Side-chain replacements in a nanobody designed against ApaG

The target was protein ApaG from Shewanella pealeana.

Target sequence: MNQLAASVSVDVQTAYIETQSSPDEDKYLFSYTITISNLSNEAITLKSRHWCITDADGRKSEVHGTGVVGETPTIKPNSSYEYTSGTVLETPLGVMEGSYTMVDSDGNEFEAPISAFRLSIPGLLH

Starting nanobody, numbered sequentially along the chain: EVQLVESGGRLVRTGGSLRLSCAASGFIFGVIAFGWFRQAPGKEREVVAAITNLDGRTTHASFVKGRFTISRDNAKNTVYLQMNSLKPEDTAVYYCAADDHDFGLGDTDPPYWGQGTQVTVSS

Modelled complex:
């Protein structure tokens, strides 16, 4: 197992996008801005992503895809890469989790896990 | 649901230019990305370009090498594909597609598709 995974930090900020949502039709759009920080001494390249998205009814969706937002960025040592993407839930609350497949400077693949985070409309966290 | 209608496909000569349009209607809230795909006879459908609805970032397939540009007019809910320096191998049916889940270039199964518009590039 590649030890570089411990040197990759993934921070997520979420937002509910009210103007592009329609609660009367059970459509809730959330954005997530992800900051991937490379705390290691070598460049790493994001190759692919995997998401598991679970709504409040327990329904699961999976996403597998090359890169993020159409890019396969290389993140220099002690640098970060930031992007924003989104998803539509049919419930006002859900959870996302997953991983990135990364490539190190020697061409070896490793997984960087993404800890579960909530997607929620404002006011539900009581 | 989202409805997508492409237009603008026609016969053009090698080296020519063409702009495709994709009018989006219906429930367009929640769409996070639009894409253009193409399918030549006997070939698999392939992604050409994508634009995110969240921050407007665009991506383009390497085989178009800066010849094609995706753009969006938010006021008209219309997505465009400007195609320049056309070659015979660009001959295909071009499809507009939309996605409401974590979109990325290279995904081949977005949930919403148009009917396609034929582009033919003559020698």
């Amino acid at each position: 197992m590649n030890q570089l995974a411990a040197s990759v930090s993934v921070d997520v900020q979420t937002a509910y996008i009210e103007t592009q949502s329609s609660p009367d039709e059970d459509k809730y759009l959330f954005s997530y801005t992800i900051t991937i920080s490379n705390l290691s001494n070598e460049a790493i390249t994001l190759k692919s992503r995997h998401w598991c998205i679970t709504d409040a009814d327990g329904r699961k969706s999976e996403v597998h895809g090359t890169g993020v937002v159409g890019e396969t960025p290389t993140i220099k040592p002690n640098s970060s890469y930031e992007y924003t993407s989104g998803t539509v839930l049919e419930t006002p609350l859900g959870v996302m989790e997953g991983s990135y497949t990364m490539v190190d400077s020697d061409g070896n693949e490793f997984e960087a896990p993404i800890s579960a985070f909530r997607l929620s409309i404002p006011g539900l966290l009581h | 649901e989202v409805q997508l209608v492409e237009s603008g496909g026609r016969l053009v000569r090698t080296g020519g230019s063409l702009r495709l349009s994709c009018a989006a209607s219906g429930f367009i809230f929640g769409v996070i990305a639009f894409g253009w795909f193409r399918q030549a006879p006997g070939k698999e459908r392939e992604v050409v370009a994508a634009i995110t609805n969240l921050d407007g970032r665009t991506t383009h397939a390497s085989f178009v090498k800066g010849r094609f540009t995706i753009s969006r007019d938010n006021a008209k809910n219309t997505v465009y594909l400007q195609m320049n320096s056309l070659k015979p191998e660009d001959t295909a049916v071009y499809y507009c597609a939309a996605d409401d889940h974590d979109f990325g270039l290279g995904d081949t199964d977005p949930p919403y598709w148009g009917q396609g518009t034929q582009v033919t590039v003559s020698s």

All structures and effects on binding described here were predicted by computer, with none measured in the laboratory.

The first candidate was R57H/L105Y. The binder's R57, in CDR2, lay against target V69 and hydrogen-bonded to Y81, while L105 in CDR3 had no steady partner. The pair was expected to make little difference. H57 kept the V69 contact and bonded to target E71 instead, perhaps an even trade, and Y105 only grazed T66. The starting design remained the parent, the best design so far.

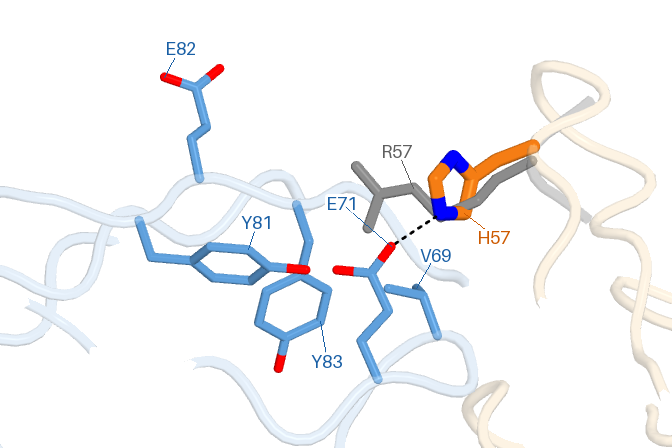
R57H is shown with the old side chain gray, the new one orange, and target residues including V69, E71 and Y81 blue. In every panel, a dashed line is a polar contact in that particular model; the text counts only contacts that most of the models share.

D55N/D107M replaced CDR2's D55, which brushed target T84, and CDR3's D107, which brushed H64, G65 and T66. This was expected to hurt badly. The binder could no longer be placed with confidence, a loss those light contacts did not explain.

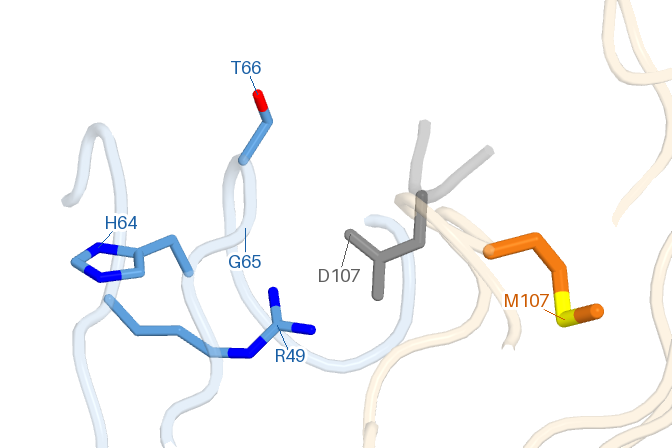
D107M is shown with target R49, H64, G65 and T66.

In D100I/L105H, CDR3's D100 had lightly touched target T87 and V88, and L105 had no lasting contact. These replacements were also expected to hurt greatly. No reliable binding arrangement emerged, and neither could be blamed alone.

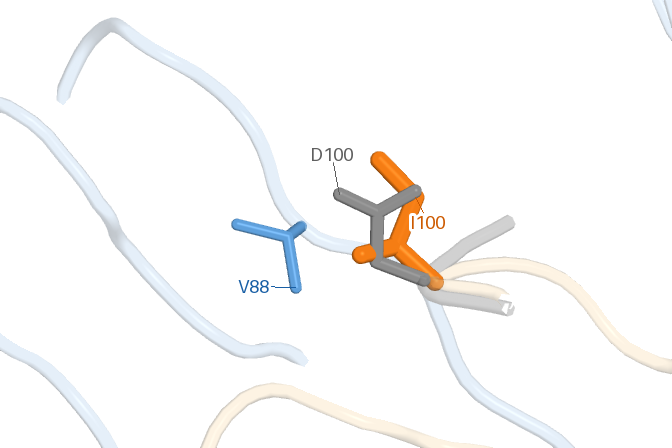
D100I is shown beside target V88.

F29T/D107N changed the CDR1 phenylalanine resting on target Q20, along with the lightly engaged D107. The candidate was expected to hurt, and its placement was uncertain. Both candidates lacking D107 had now fared poorly, hinting that the aspartate mattered, though neither isolated it.

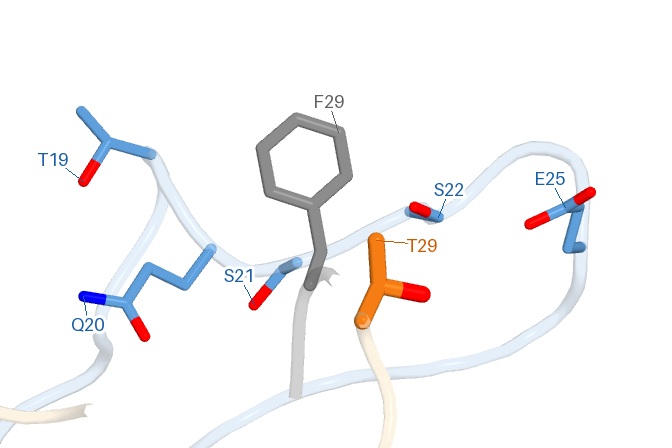
F29T is shown near target Q20, S21 and S22.

Next came G30S/H101Y. G30 in CDR1 shared a backbone hydrogen bond with target Q20, and H101 in CDR3 skimmed target I53, S61 and G86 through V88. The pair was expected to hurt. Crowding by the larger side chains was possible, but there was no trustworthy structure to check.

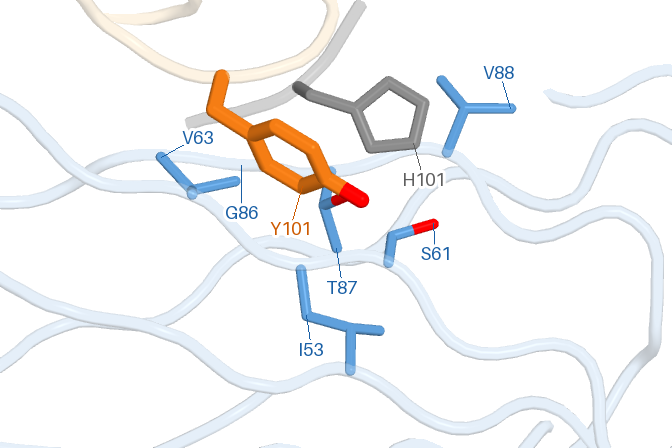
H101Y is shown among target I53, S61, V63 and T87.

F27L/F29D replaced the CDR1 rings that lay against the target, F27 on S22 and K27, and F29 on Q20. It was expected neither to help nor to hurt. L27 met target E25 and K27, while D29 kept Q20 and hydrogen-bonded to S22. Elsewhere, binder D102 lost packing against target W51 and V63, so gains and losses may have cancelled. Neither ring appeared essential.

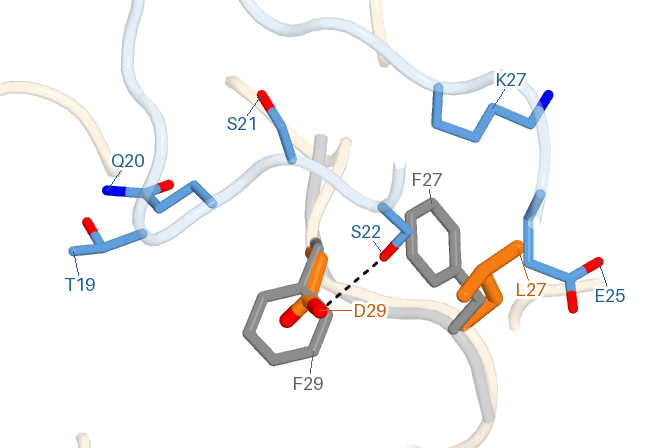
F27L and F29D are shown with target Q20, S22, E25 and K27.

F29S/G30S put serine at both CDR1 positions touching target Q20. Binding was expected to stay about the same. S29 made only glancing contacts, and S30 leaned on target V88 in place of the backbone bond to Q20. A new bond from the backbone of binder N53 to Q20 may have compensated.

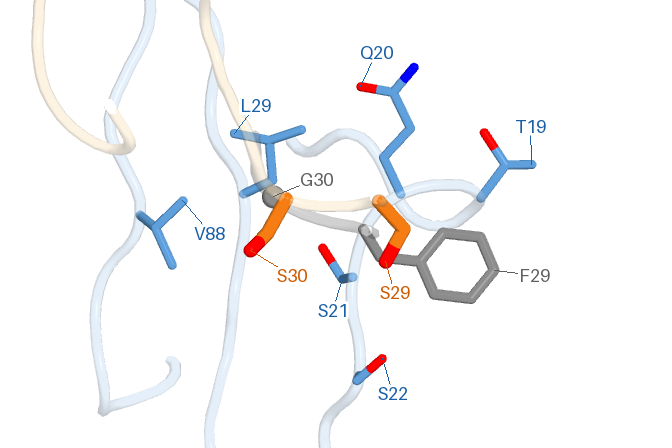
F29S and G30S are shown with target Q20, S22, L29 and V88.

F29S alone removed the ring lying on target Q20 and left G30 intact. This was expected to help. S29 packed against Q20 and added a backbone hydrogen bond to it, while binder I32 gained contact with target T87. Comparison with the previous candidate favored glycine at 30, perhaps because its flexible backbone let the loop settle against Q20. This became the parent.

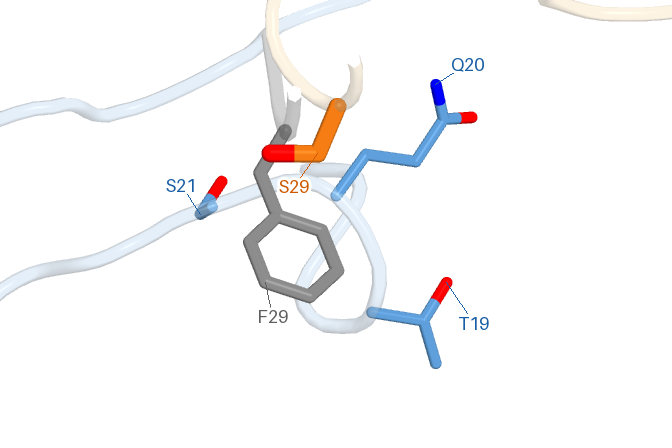
F29S is shown beside target T19, Q20 and S21.

In I28T/H101Q/G104N, CDR1's I28 had no steady partner, H101 grazed target V63, G86 and T87, and CDR3's G104 grazed R49 and T66. Together the replacements were expected to help. Q101 lay against target I53 and V63 and hydrogen-bonded to S61, N104 bonded to target R49, and T28 stayed free. Glutamine plausibly suited this strand surface by offering a carbon stem to the nonpolar residues and an amide to the serine, although no replacement was isolated. All were carried into the new parent.

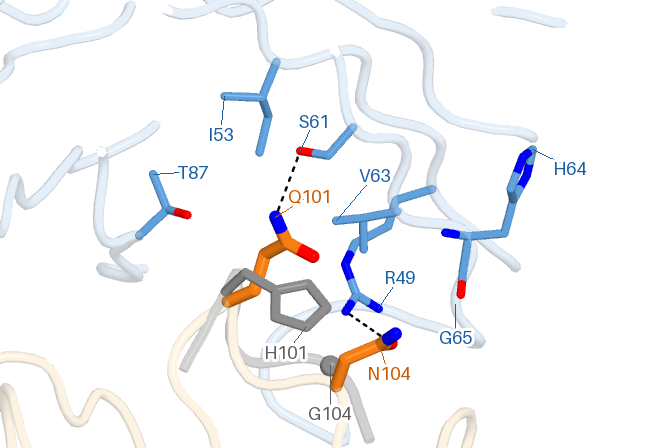
H101Q and G104N are shown with target R49, I53, S61 and V63.

G30S/L54I/F103R altered every CDR. G30 bonded to the backbone of target Q20, L54 rested on S85, and F103 covered V69 while its backbone bonded to R49. The combination was expected to hurt severely, and it gave no dependable complex. Arginine may have been a poor partner for the nonpolar V69, but losing glycine or branching the side chain differently at 54 could also have contributed.

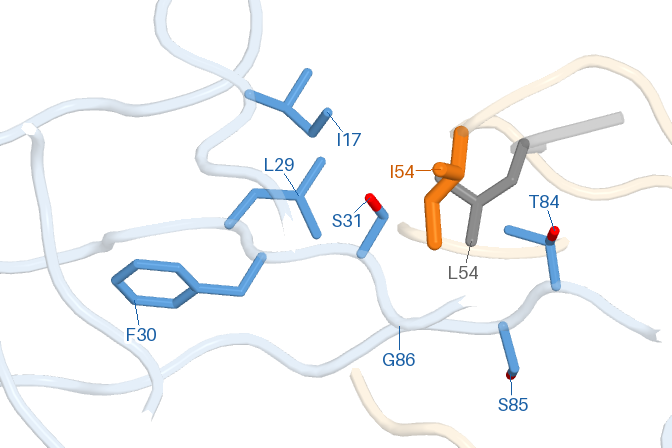
L54I is shown among target L29, S31, T84 and S85.

P111K replaced a CDR3 proline with no steady target contact. It was expected to hurt greatly. The lysine came close to target K27 and the binder shifted, losing the G30 backbone bond to target Q20 and a salt bridge from R57 to target E71. Repulsion between positive charges was a likely cause, possibly compounded by losing proline's rigidity.

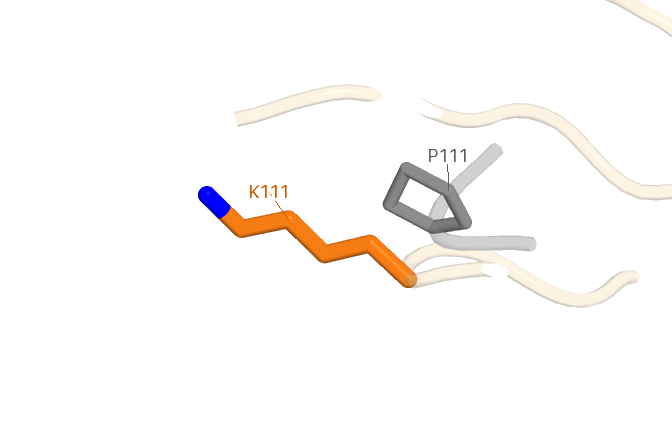
P111K is shown with no target residue near enough to be drawn.

F103Y added a hydroxyl to the CDR3 ring covering target V69. The replacement was expected to hurt. Y103 kept its predecessor's contacts and also reached target G70, but CDR1 lost its S21 contact and backbone bond to Q20. The cost may therefore have arisen across the interface, since the local contacts did not explain it.

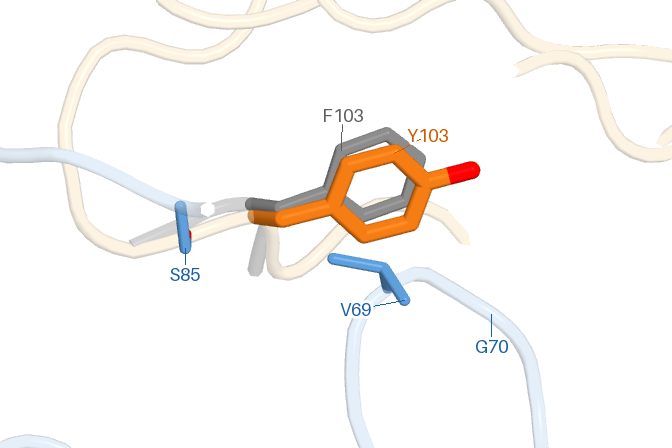
F103Y is shown with target V69, G70 and S85.

L54T put a shorter, more polar residue where CDR2's leucine met target S85. This too was expected to hurt. T54 touched target S31 instead, and packing was lost between binder D100 and target V88, and between binder Q101 and target I53. Leucine's nonpolar reach may have helped seat the binder.

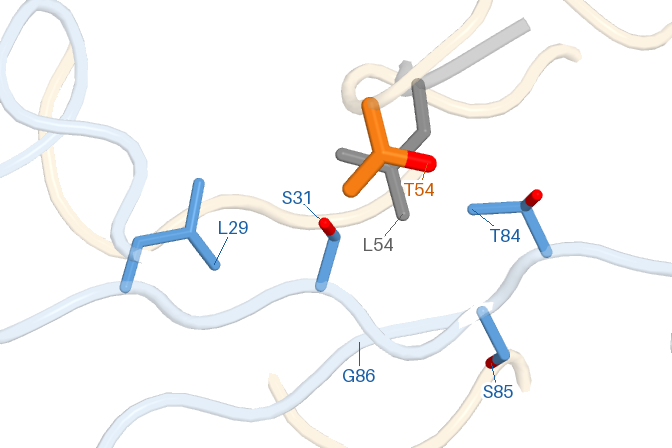
L54T is shown near target S31, T84 and S85.

D102R/F103L/N104Q changed the middle of CDR3. D102 formed a salt bridge with target R49, hydrogen-bonded to Y32, W51 and S85, and paired backbones with G86. Binder F103 and N104 also bonded to R49. The candidate was expected to hurt badly and could not be reliably positioned. Putting a positive charge beside R49 probably disrupted this network, though the other replacements may have added to the damage.

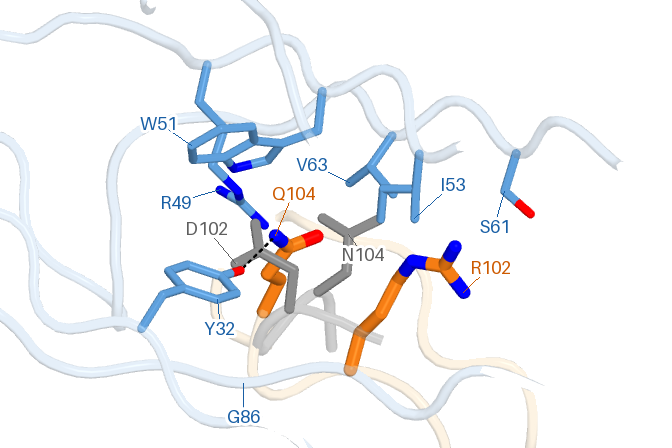
D102R and N104Q are shown with target Y32, R49, W51 and G86.

D102A/D107H/Y112Q removed the same carboxylate. It also changed D107, which in this parent touched target G65 and bonded to the T66 backbone, and CDR3's Y112, which brushed target K27. It was expected to hurt heavily, and no credible placement emerged. Alanine could supply none of D102's polar side-chain bonds, again suggesting a need for aspartate without isolating it.

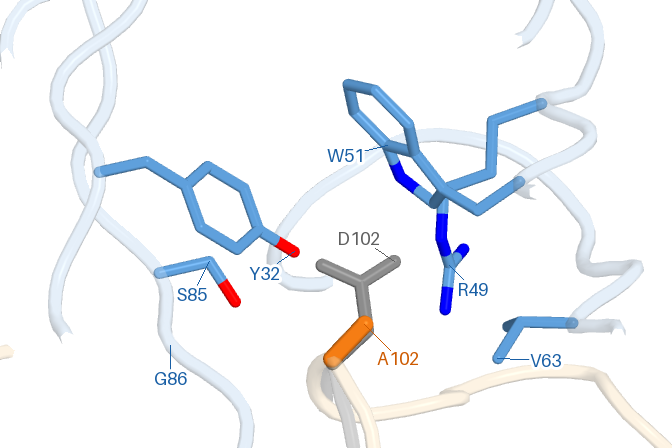
D102A is shown among target Y32, R49, W51 and S85.

In S29F/Q101R, S29 had touched target Q20 and S21, while Q101 lay on I53 and V63 and bonded to S61. The pair was expected to help. The restored F29 now rested on target S21, K27 and V88, and R101 kept glutamine's contacts, consistent with a flexible stem and polar tip suiting that site. Serine had earlier beaten phenylalanine at 29, so either that preference depended on context or arginine outweighed it. This candidate became the parent.

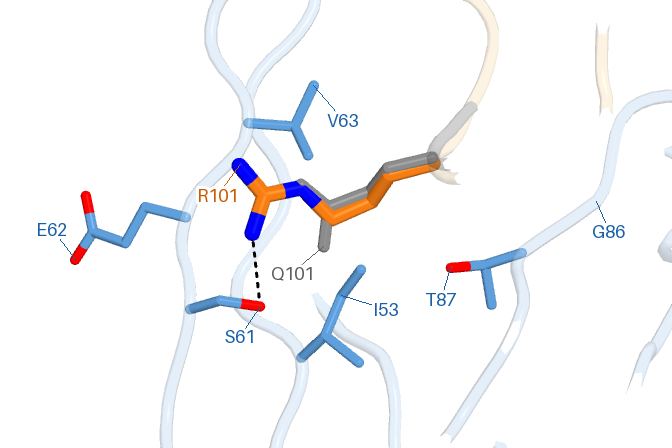
Q101R is shown with target I53, S61, E62 and V63.

D100R/R101Y/F103P replaced D100, which packed and paired backbones with target V88, R101 on I53, S61 and V63, and F103 on V69 and G70. It was expected to hurt greatly. The binder shifted, and R100 gained a salt bridge to target E90 but approached the positive K27. Y101 lost V63, and P103 lost both the ring's packing and the backbone bond to R49. Charge repulsion and a constrained backbone were both plausible causes.

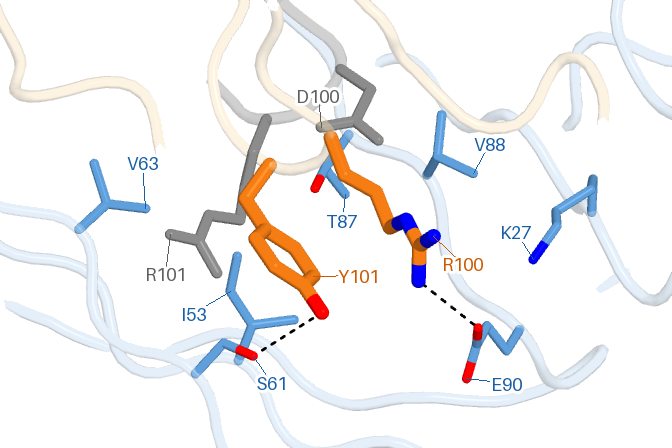
D100R and R101Y are shown with target K27, I53, S61, V88 and E90.

T28N/D55N changed T28, which by now touched and hydrogen-bonded to target E25, and D55, which grazed T84. The pair was expected to hurt badly, leaving the placement uncertain. The E25 bond may have mattered, but D55N had also appeared in an earlier poor candidate, so the aspartate may have had a role its contacts did not reveal.

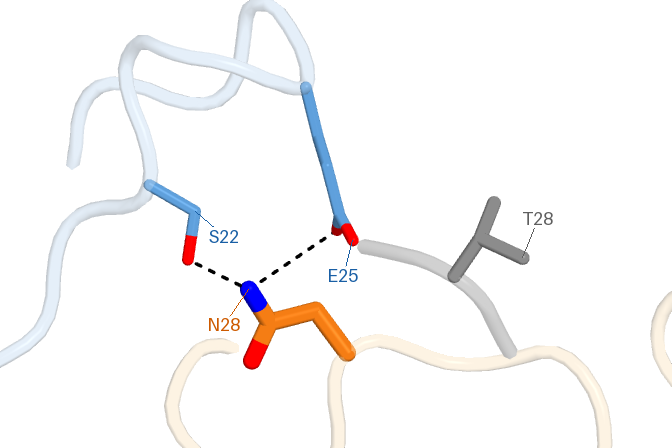
T28N is shown near target S22 and E25, with the old binder laid onto the new pose.

The best design was the S29F/Q101R candidate, which differed from the start by I28T/H101R/G104N. It was predicted to bind far better than the starting nanobody, with moderate confidence in its interface.

Final sequence: EVQLVESGGRLVRTGGSLRLSCAASGFTFGVIAFGWFRQAPGKEREVVAAITNLDGRTTHASFVKGRFTISRDNAKNTVYLQMNSLKPEDTAVYYCAADDRDFNLGDTDPPYWGQGTQVTVSS

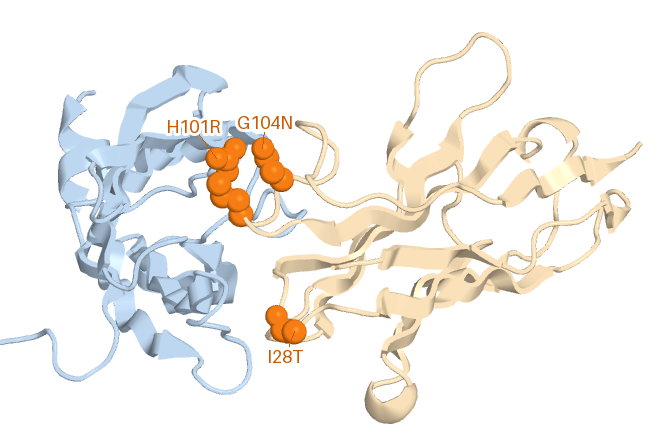
The final complex is shown with the target pale blue, the binder pale orange, and side chains differing from the start as orange spheres.

The predictions favored a binder centered on CDR3, with aspartate at 102 meeting target R49, Y32, W51 and S85. Around it they favored a long, polar-tipped residue at 101 across target I53, V63 and S61, phenylalanine at 103 on V69, asparagine at 104 beside R49, and aspartates retained at 100 and 107, although much of this evidence came from combined replacements. Support came from leucine at binder position 54 near target S85, glycine at 30 against Q20, and threonine at 28 beside E25, while binder positions 27, 29 and 57 allowed some variety. The predictions argued against added positive charge near target K27, tyrosine at 103, threonine at 54, and combinations that removed binder D55 or D102.